Designing a minibinder for a PEGA domain

How does a binder grip a surface made largely of prolines and aromatic rings? This site on the PEGA domain-containing protein from Massilia arenosa offers proline-rich loops, a tryptophan, a tyrosine and a lysine. Prolines have no backbone NH to donate, so a partner must fit their shape and seek hydrogen bonds at carbonyls and neighbouring side chains.

Target sequence: MSKGSGNAVAKSASKPVAKTGRVSLAVLPWGSVTVDGASKGVTPPLKTLNLAPGRHEIKITNPAYAPYTATVTVDEGKTVTVARNFAAPN

The binder has 72 residues and meets the site with a loop and two helices.

Starting binder: NNSASIYARLSSRARAILLRIDRLMREIDKIYDRVEELGDSEETERIKRSLVDIQKRLKRLAEAVVKAAEAS

A model of the two together, with the target as the first chain:
């Protein structure tokens, strides 16, 4: 193959991300965040996610409550908010 | 069945412990915010990483409390 004879990986995602959108997290009291099956940490203090444009499944869990899942569409340069108050009655 | 039925089986004692863990989580967030106000440095980044590690441990503690409550 003429392309990649130097063993270039299929992705160069290690570079600073210039093509991302933002997800703002508003979770009470706290939650464990998974994006597309990959753990991102605990919110708070995790407050924002920088994600590639497109659809993402965001799962937020707290062991005392039922899991919460939201599917969001991330657009370059824009912010979408995912909010969950686990302590609020529903 | 991991939804309301798990939640409904938590005793008042287990919920009290979890409430205190919730408070610790939120206090660590306040500390994190204050550390960010100190500025950006290798030291503040180290402190922030430590705070995140504490949050991960508190998450595991909350999981253990629920598991213990379900076993009783």
């Amino acid at each position: 193959m003429s392309k990649g004879s130097g063993n270039a990986v299929a992705k160069s995602a290690s570079k600073p991300v210039a093509k991302t959108g933002r997800v703002s997290l508003a979770v009470l009291p706290w939650g464990s965040v998974t994006v597309d099956g990959a753990s991102k940490g605990v919110t708070p203090p995790l407050k924002t996610l920088n994600l590639a444009p497109g659809r993402h499944e965001i799962k937020i869990t707290n062991p005392a409550y039922a899991p919460y899942t939201a599917t969001v569409t991330v657009d370059e340069g824009k912010t979408v908010t995912v909010a969950r108050n686990f302590a609020a009655p529903n | 069945n991991n939804s309301a039925s798990i939640y409904a089986r938590l005793s008042s004692r287990a919920r009290a412990i979890l409430l205190r863990i919730d408070r610790l989580m939120r206090e660590i967030d306040k500390i994190y915010d204050r550390v960010e106000e100190l500025g950006d440095s290798e030291e503040t980044e180290r402190i922030k990483r430590s705070l995140v590690d504490i949050q991960k441990r508190l998450k595991r503690l909350a999981e253990a409390v629920v598991k213990a409550a379900e076993a009783s």

All structures and binding effects here are computed predictions, with no experimental measurement behind them. Each mutant is made from, and compared with, the best design so far, and every replacement is in the binder.

1. Q: What's the likely effect of E63->R? A: A predicted loss in binding. Both side chains reach from helix 2 to lie against target P63, so the contacts don't explain why reversing the charge hurts. The starting design stays.

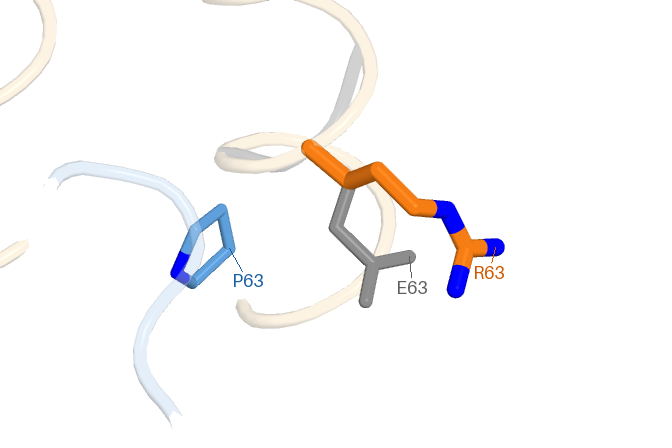
E63->R beside target P63, with the old side chain gray, the new one orange and the target blue. In every panel, a dashed line is a polar contact in that particular model; a bond that most other predictions lack is treated as absent in the text.

2. Q: Does the binder bind better with Q55->W and A62->V? A: No, it is predicted to bind far worse. On helix 2, Q55 hydrogen-bonds to the backbone of target P44, and A62 rests against target W30. The mutant cannot be placed reliably. Both replacements add bulk, so crowding is plausible, but neither can be singled out.

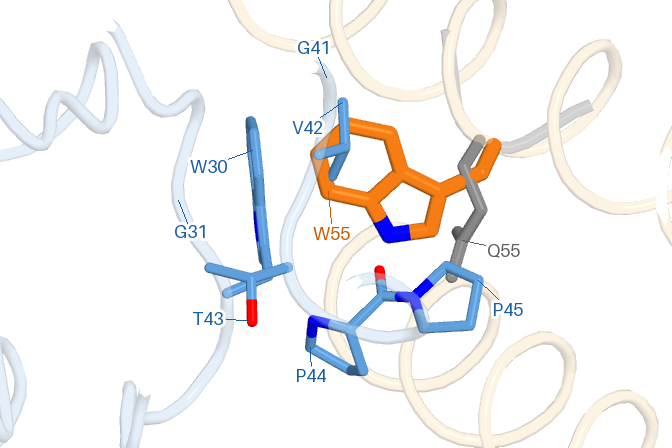
Q55->W laid onto the earlier pose, near target V42, P44 and P45.

3. Q: Is Y7->M with D22->Y affinity-enhancing, affinity-reducing or affinity-neutral? A: Strongly affinity-reducing, as modelled. The binder's loop residue Y7 lies against target A64 and Y65, while D22 on helix 1 touches target P29 and hydrogen-bonds to target W30. No dependable complex emerges, perhaps because the loop loses a ring or because the helix must accommodate one.

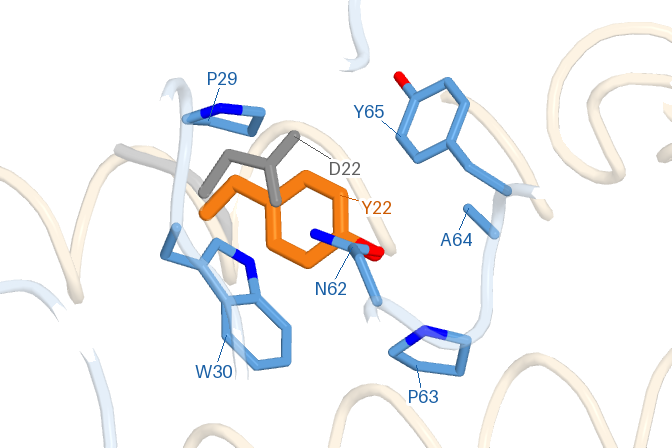
D22->Y laid onto the earlier pose, near target P29 and W30.

4. Q: What's the likely effect of M25->L and D29->I? A: A large predicted loss. On helix 1, M25 meets target W30 and D29 meets target P44. Isoleucine might seem a natural partner for proline, but it removes a charge and branches close to the helix backbone. The mutant's pose is uncertain, and either replacement could be responsible.

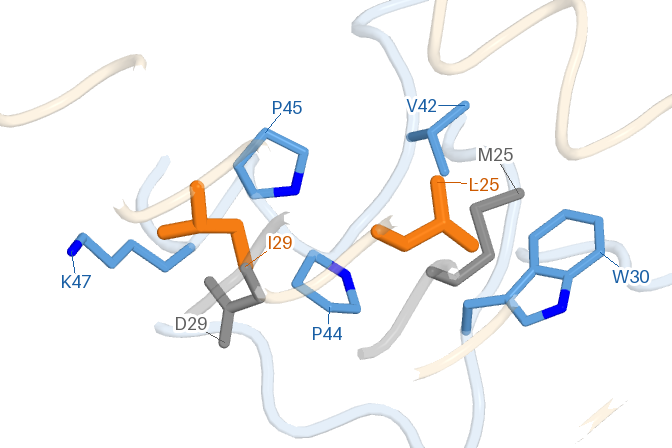
D29->I and M25->L, with target W30, P44 and K47.

5. Q: Does binding improve with I6->V and D22->W? A: No, computed binding is far worse. The binder's I6, in the loop, only grazes target P63, whereas D22 bonds to target W30. That makes the bulky tryptophan the likelier culprit, though there is no trustworthy pose to check.

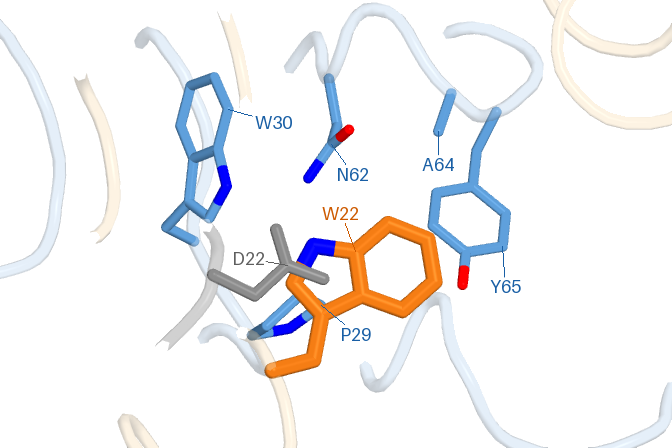
D22->W, with target P29, W30 and N62.

6. Q: How would you categorise D22->P for affinity? A: Predicted to be strongly affinity-reducing. Proline cannot make aspartate's hydrogen bond to target W30, and the mutant finds no convincing placement. Since proline also interrupts helical hydrogen bonding, it may distort helix 1.

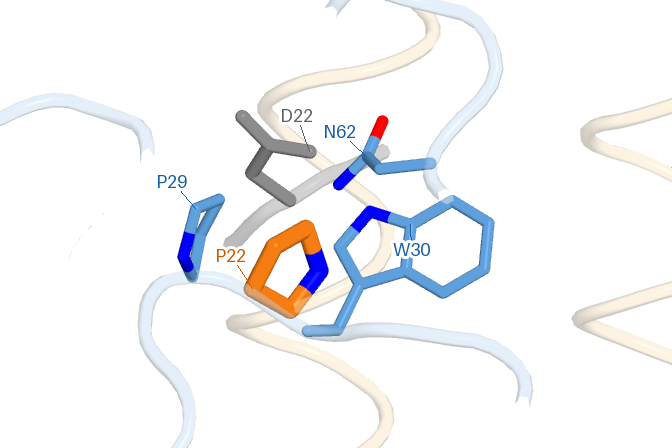
D22->P, with target P29, W30 and N62.

7. Q: What's the likely effect of D29->M and Y32->F? A: A large loss in modelled binding. The original helix 1 residues sit against target P44 and P45, respectively. The replacements strip away a carboxylate and a hydroxyl, leaving the pose unresolved. Making this pair greasier seems a poor way to match those prolines.

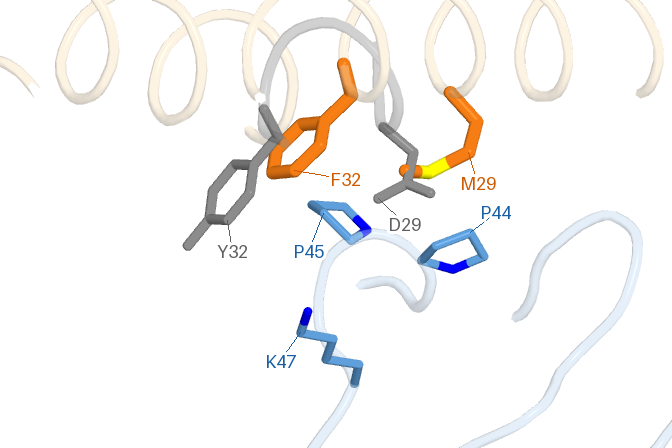
D29->M and Y32->F, with target P44, P45 and K47.

8. Q: Does the binder bind better with K56->H and K59->R? A: No, it is predicted to bind worse. On helix 2, K56 scarcely reaches target V42, while H56 settles against target G41 and V42. However, R59 keeps only the contact with target W30, giving up lysine's contacts with target V42 and S32, including the hydrogen bond to the serine. That loss probably outweighs the histidine's new packing.

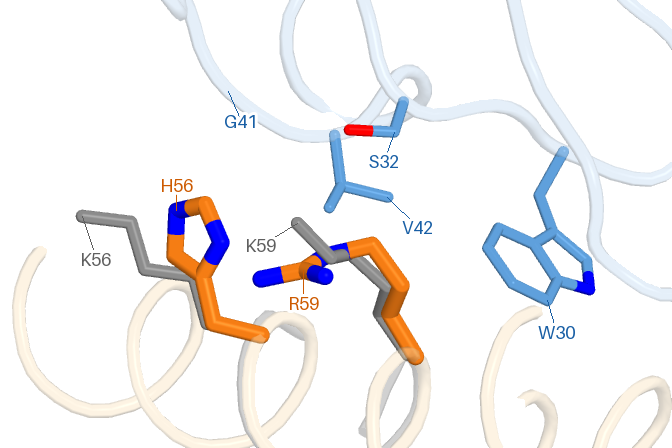
K59->R and K56->H, with target W30, S32, G41 and V42.

9. Q: Does D22->Y with Q55->M enhance affinity, reduce it or leave it alone? A: It reduces predicted affinity. The replaced side chains hydrogen-bond to target W30 and the backbone of target P44. Without a reliable pose, lost bonds cannot be distinguished from poor fit.

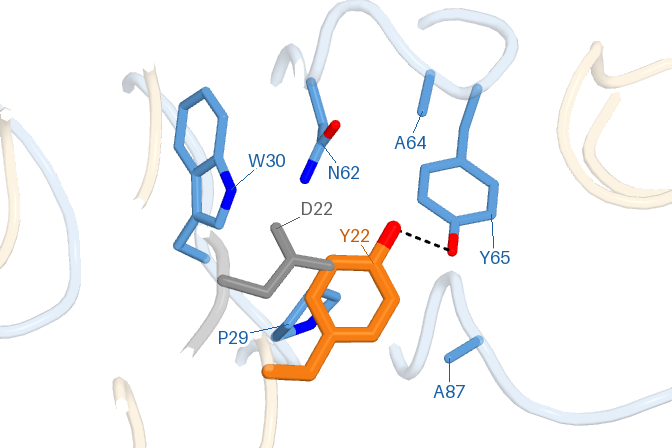
D22->Y, with target P29, W30 and Y65.

10. Q: What's the likely effect of D22->K and M25->V? A: A large computed loss. Both original residues touch target W30. Lysine is long and cannot accept a hydrogen bond, and valine lacks methionine's reach. Either might spoil the fit, but the mutant's geometry is too uncertain to tell.

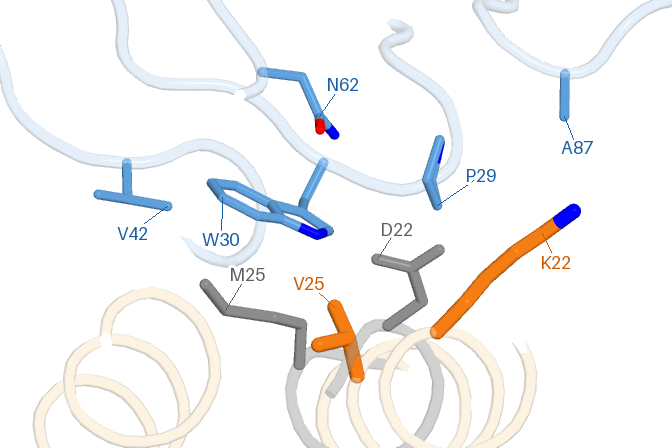
D22->K and M25->V, with target P29, W30 and V42.

11. Q: Is binding better with D22->V and R26->V? A: No, far worse in the prediction. The binder's D22 and R26 both lean on target P29 from successive turns of helix 1. Two valines may weaken that helix or fit the loop badly, and no clear pose results. The starting design is still the best design so far.

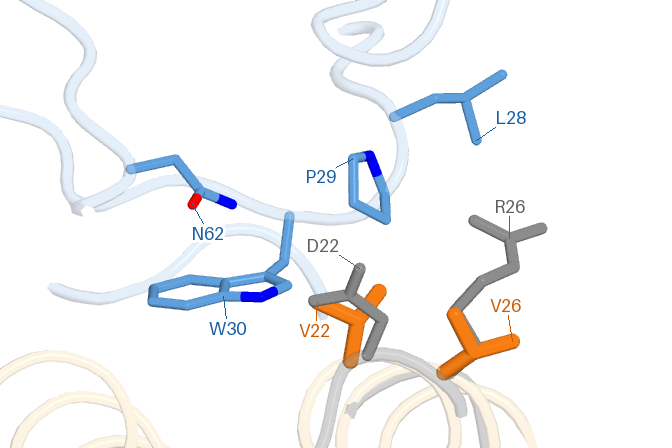
D22->V and R26->V laid onto the earlier pose, near target L28, P29 and W30.

12. Q: How would you categorise D22->G for affinity? A: Predicted to be affinity-enhancing. Glycine gives up the hydrogen bond and only brushes target P29 and W30. Elsewhere, binder L18 now meets target P63 and A64, and binder R26 meets target L28. Binder Y32 and E63 leave their target prolines, and Q55 loses its hydrogen bond to the target backbone. Since every mutant with a larger replacement at position 22 fares worse, space here may matter more than the bond to W30. G22 is carried forward.

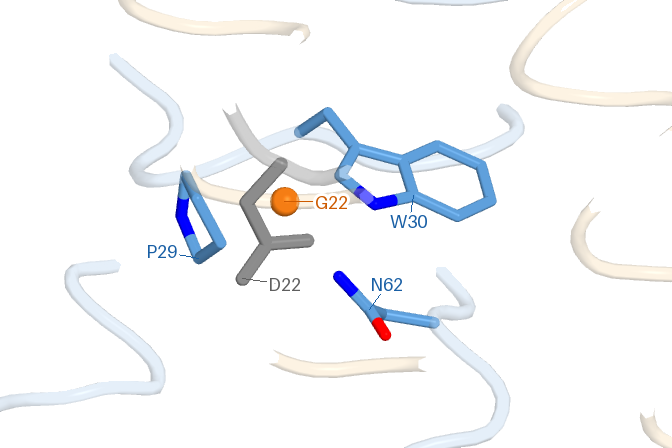
D22->G, with target P29, W30 and N62.

13. Q: What's the likely effect of Q55->V? A: A predicted gain. The binder's Q55 now lies against target P44 and P45 without its hydrogen bond. Valine instead meets target V42 and P45, a nonpolar patch that plausibly suits a compact hydrocarbon. The pose shifts: binder Y7 gains a backbone-to-backbone hydrogen bond with target A64, binder Y32 and E63 regain their prolines, and the new contacts of binder L18 and R26 disappear. V55 is kept.

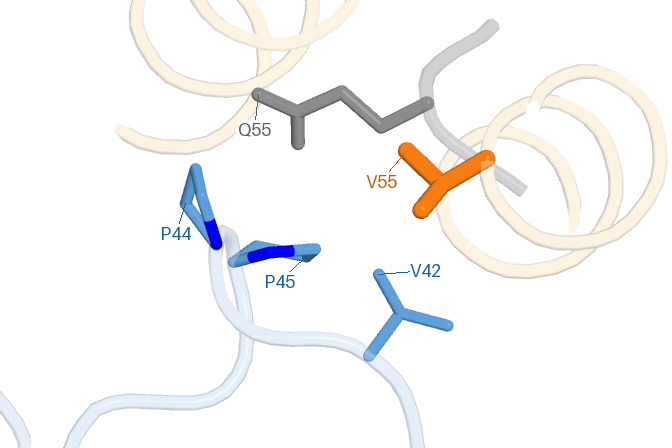
Q55->V, with target V42, P44 and P45.

14. Q: Does the binder bind better with Y7->F and M25->L? A: Yes, better, as modelled. F7 preserves the backbone bond to target A64 and the contacts with target A64 and Y65, suggesting that the hydroxyl is dispensable. L25 takes over against target W30, and binder S5 gains contact with target Y65. Both replacements are kept, with their separate contributions unknown. Leucine's acceptance here suggests that mutant 4 suffers from D29->I or from its different background.

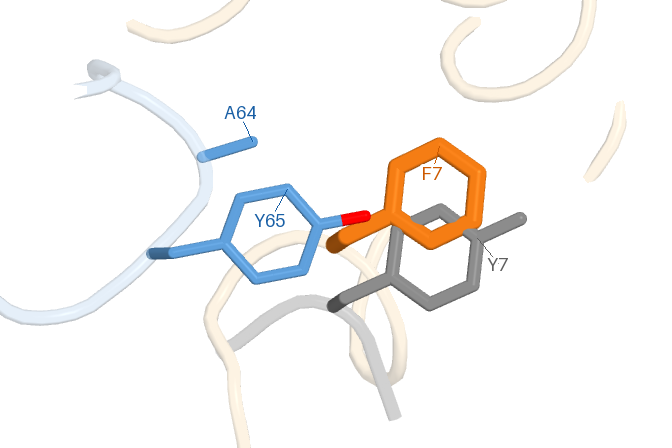
Y7->F, with target A64 and Y65.

15. Q: Is R26->W with Y32->W affinity-enhancing, affinity-reducing or affinity-neutral? A: Affinity-enhancing, by prediction. The binder's R26 has no stable partner by now, whereas W26 hydrogen-bonds to the backbone of target P29 and rests on target P44. An indole offers both an NH donor and a flat face, which should suit these loops. Binder W32 maintains tyrosine's contact with target P45, and binder K59 regains its contact and hydrogen bond with target S32. Both replacements are kept, though neither is tested alone.

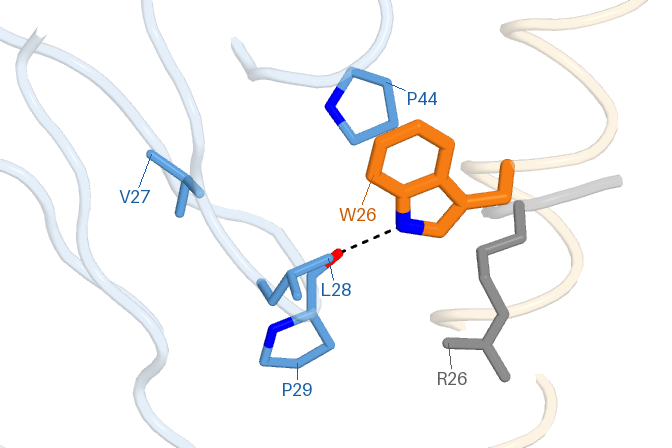
R26->W, with target L28, P29 and P44.

16. Q: What's the likely effect of D29->Y and V66->W? A: A large predicted loss. In the best design so far, D29 touches target P44 and forms a salt bridge with target K47, while V66 on helix 2 sits against target P63 and A64. The mutant has no credible pose. Removing the charge or adding bulk could explain this, and neither replacement is kept.

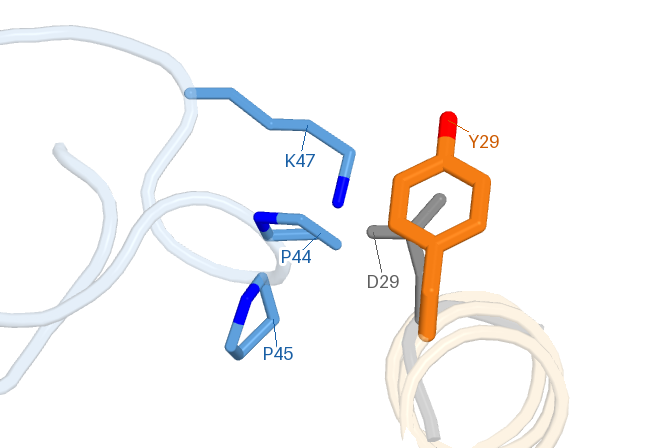
D29->Y laid onto the earlier pose, near target P44, P45 and K47.

The overall best is mutant 15, carrying Y7->F, D22->G, M25->L, R26->W, Y32->W and Q55->V. It is predicted to bind far better than the start, with a confidently modelled interface.

Final binder: NNSASIFARLSSRARAILLRIGRLLWEIDKIWDRVEELGDSEETERIKRSLVDIVKRLKRLAEAVVKAAEAS

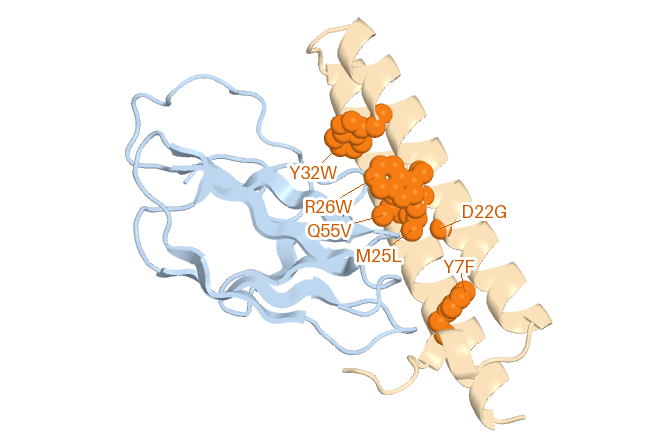
The final complex, with the target pale blue, the binder pale orange and side chains that differ from the start as orange spheres.

What does this target want? The predictions favor nonpolar surfaces fitted to its rings: binder L25 and A62 against target W30, binder W32 and compact V55 around target P45, and binder W26 covering target P44 while bonding to the target backbone. In the binder's loop, they favor an aromatic at position 7 beside target Y65, with the backbones of positions 6 and 7 bonding to target A64.

They also favor glycine at binder position 22, the acids D29 and D33 beside target K47, lysine at 59 for target S32, and E63 and V66 beside target P63. They disfavor proline at 22 and arginine at 63. Bulky or branched residues at 22, uncharged replacements at 29, arginine at 59 and tryptophan at 55 or 66 also look best avoided, although that evidence comes only from paired replacements.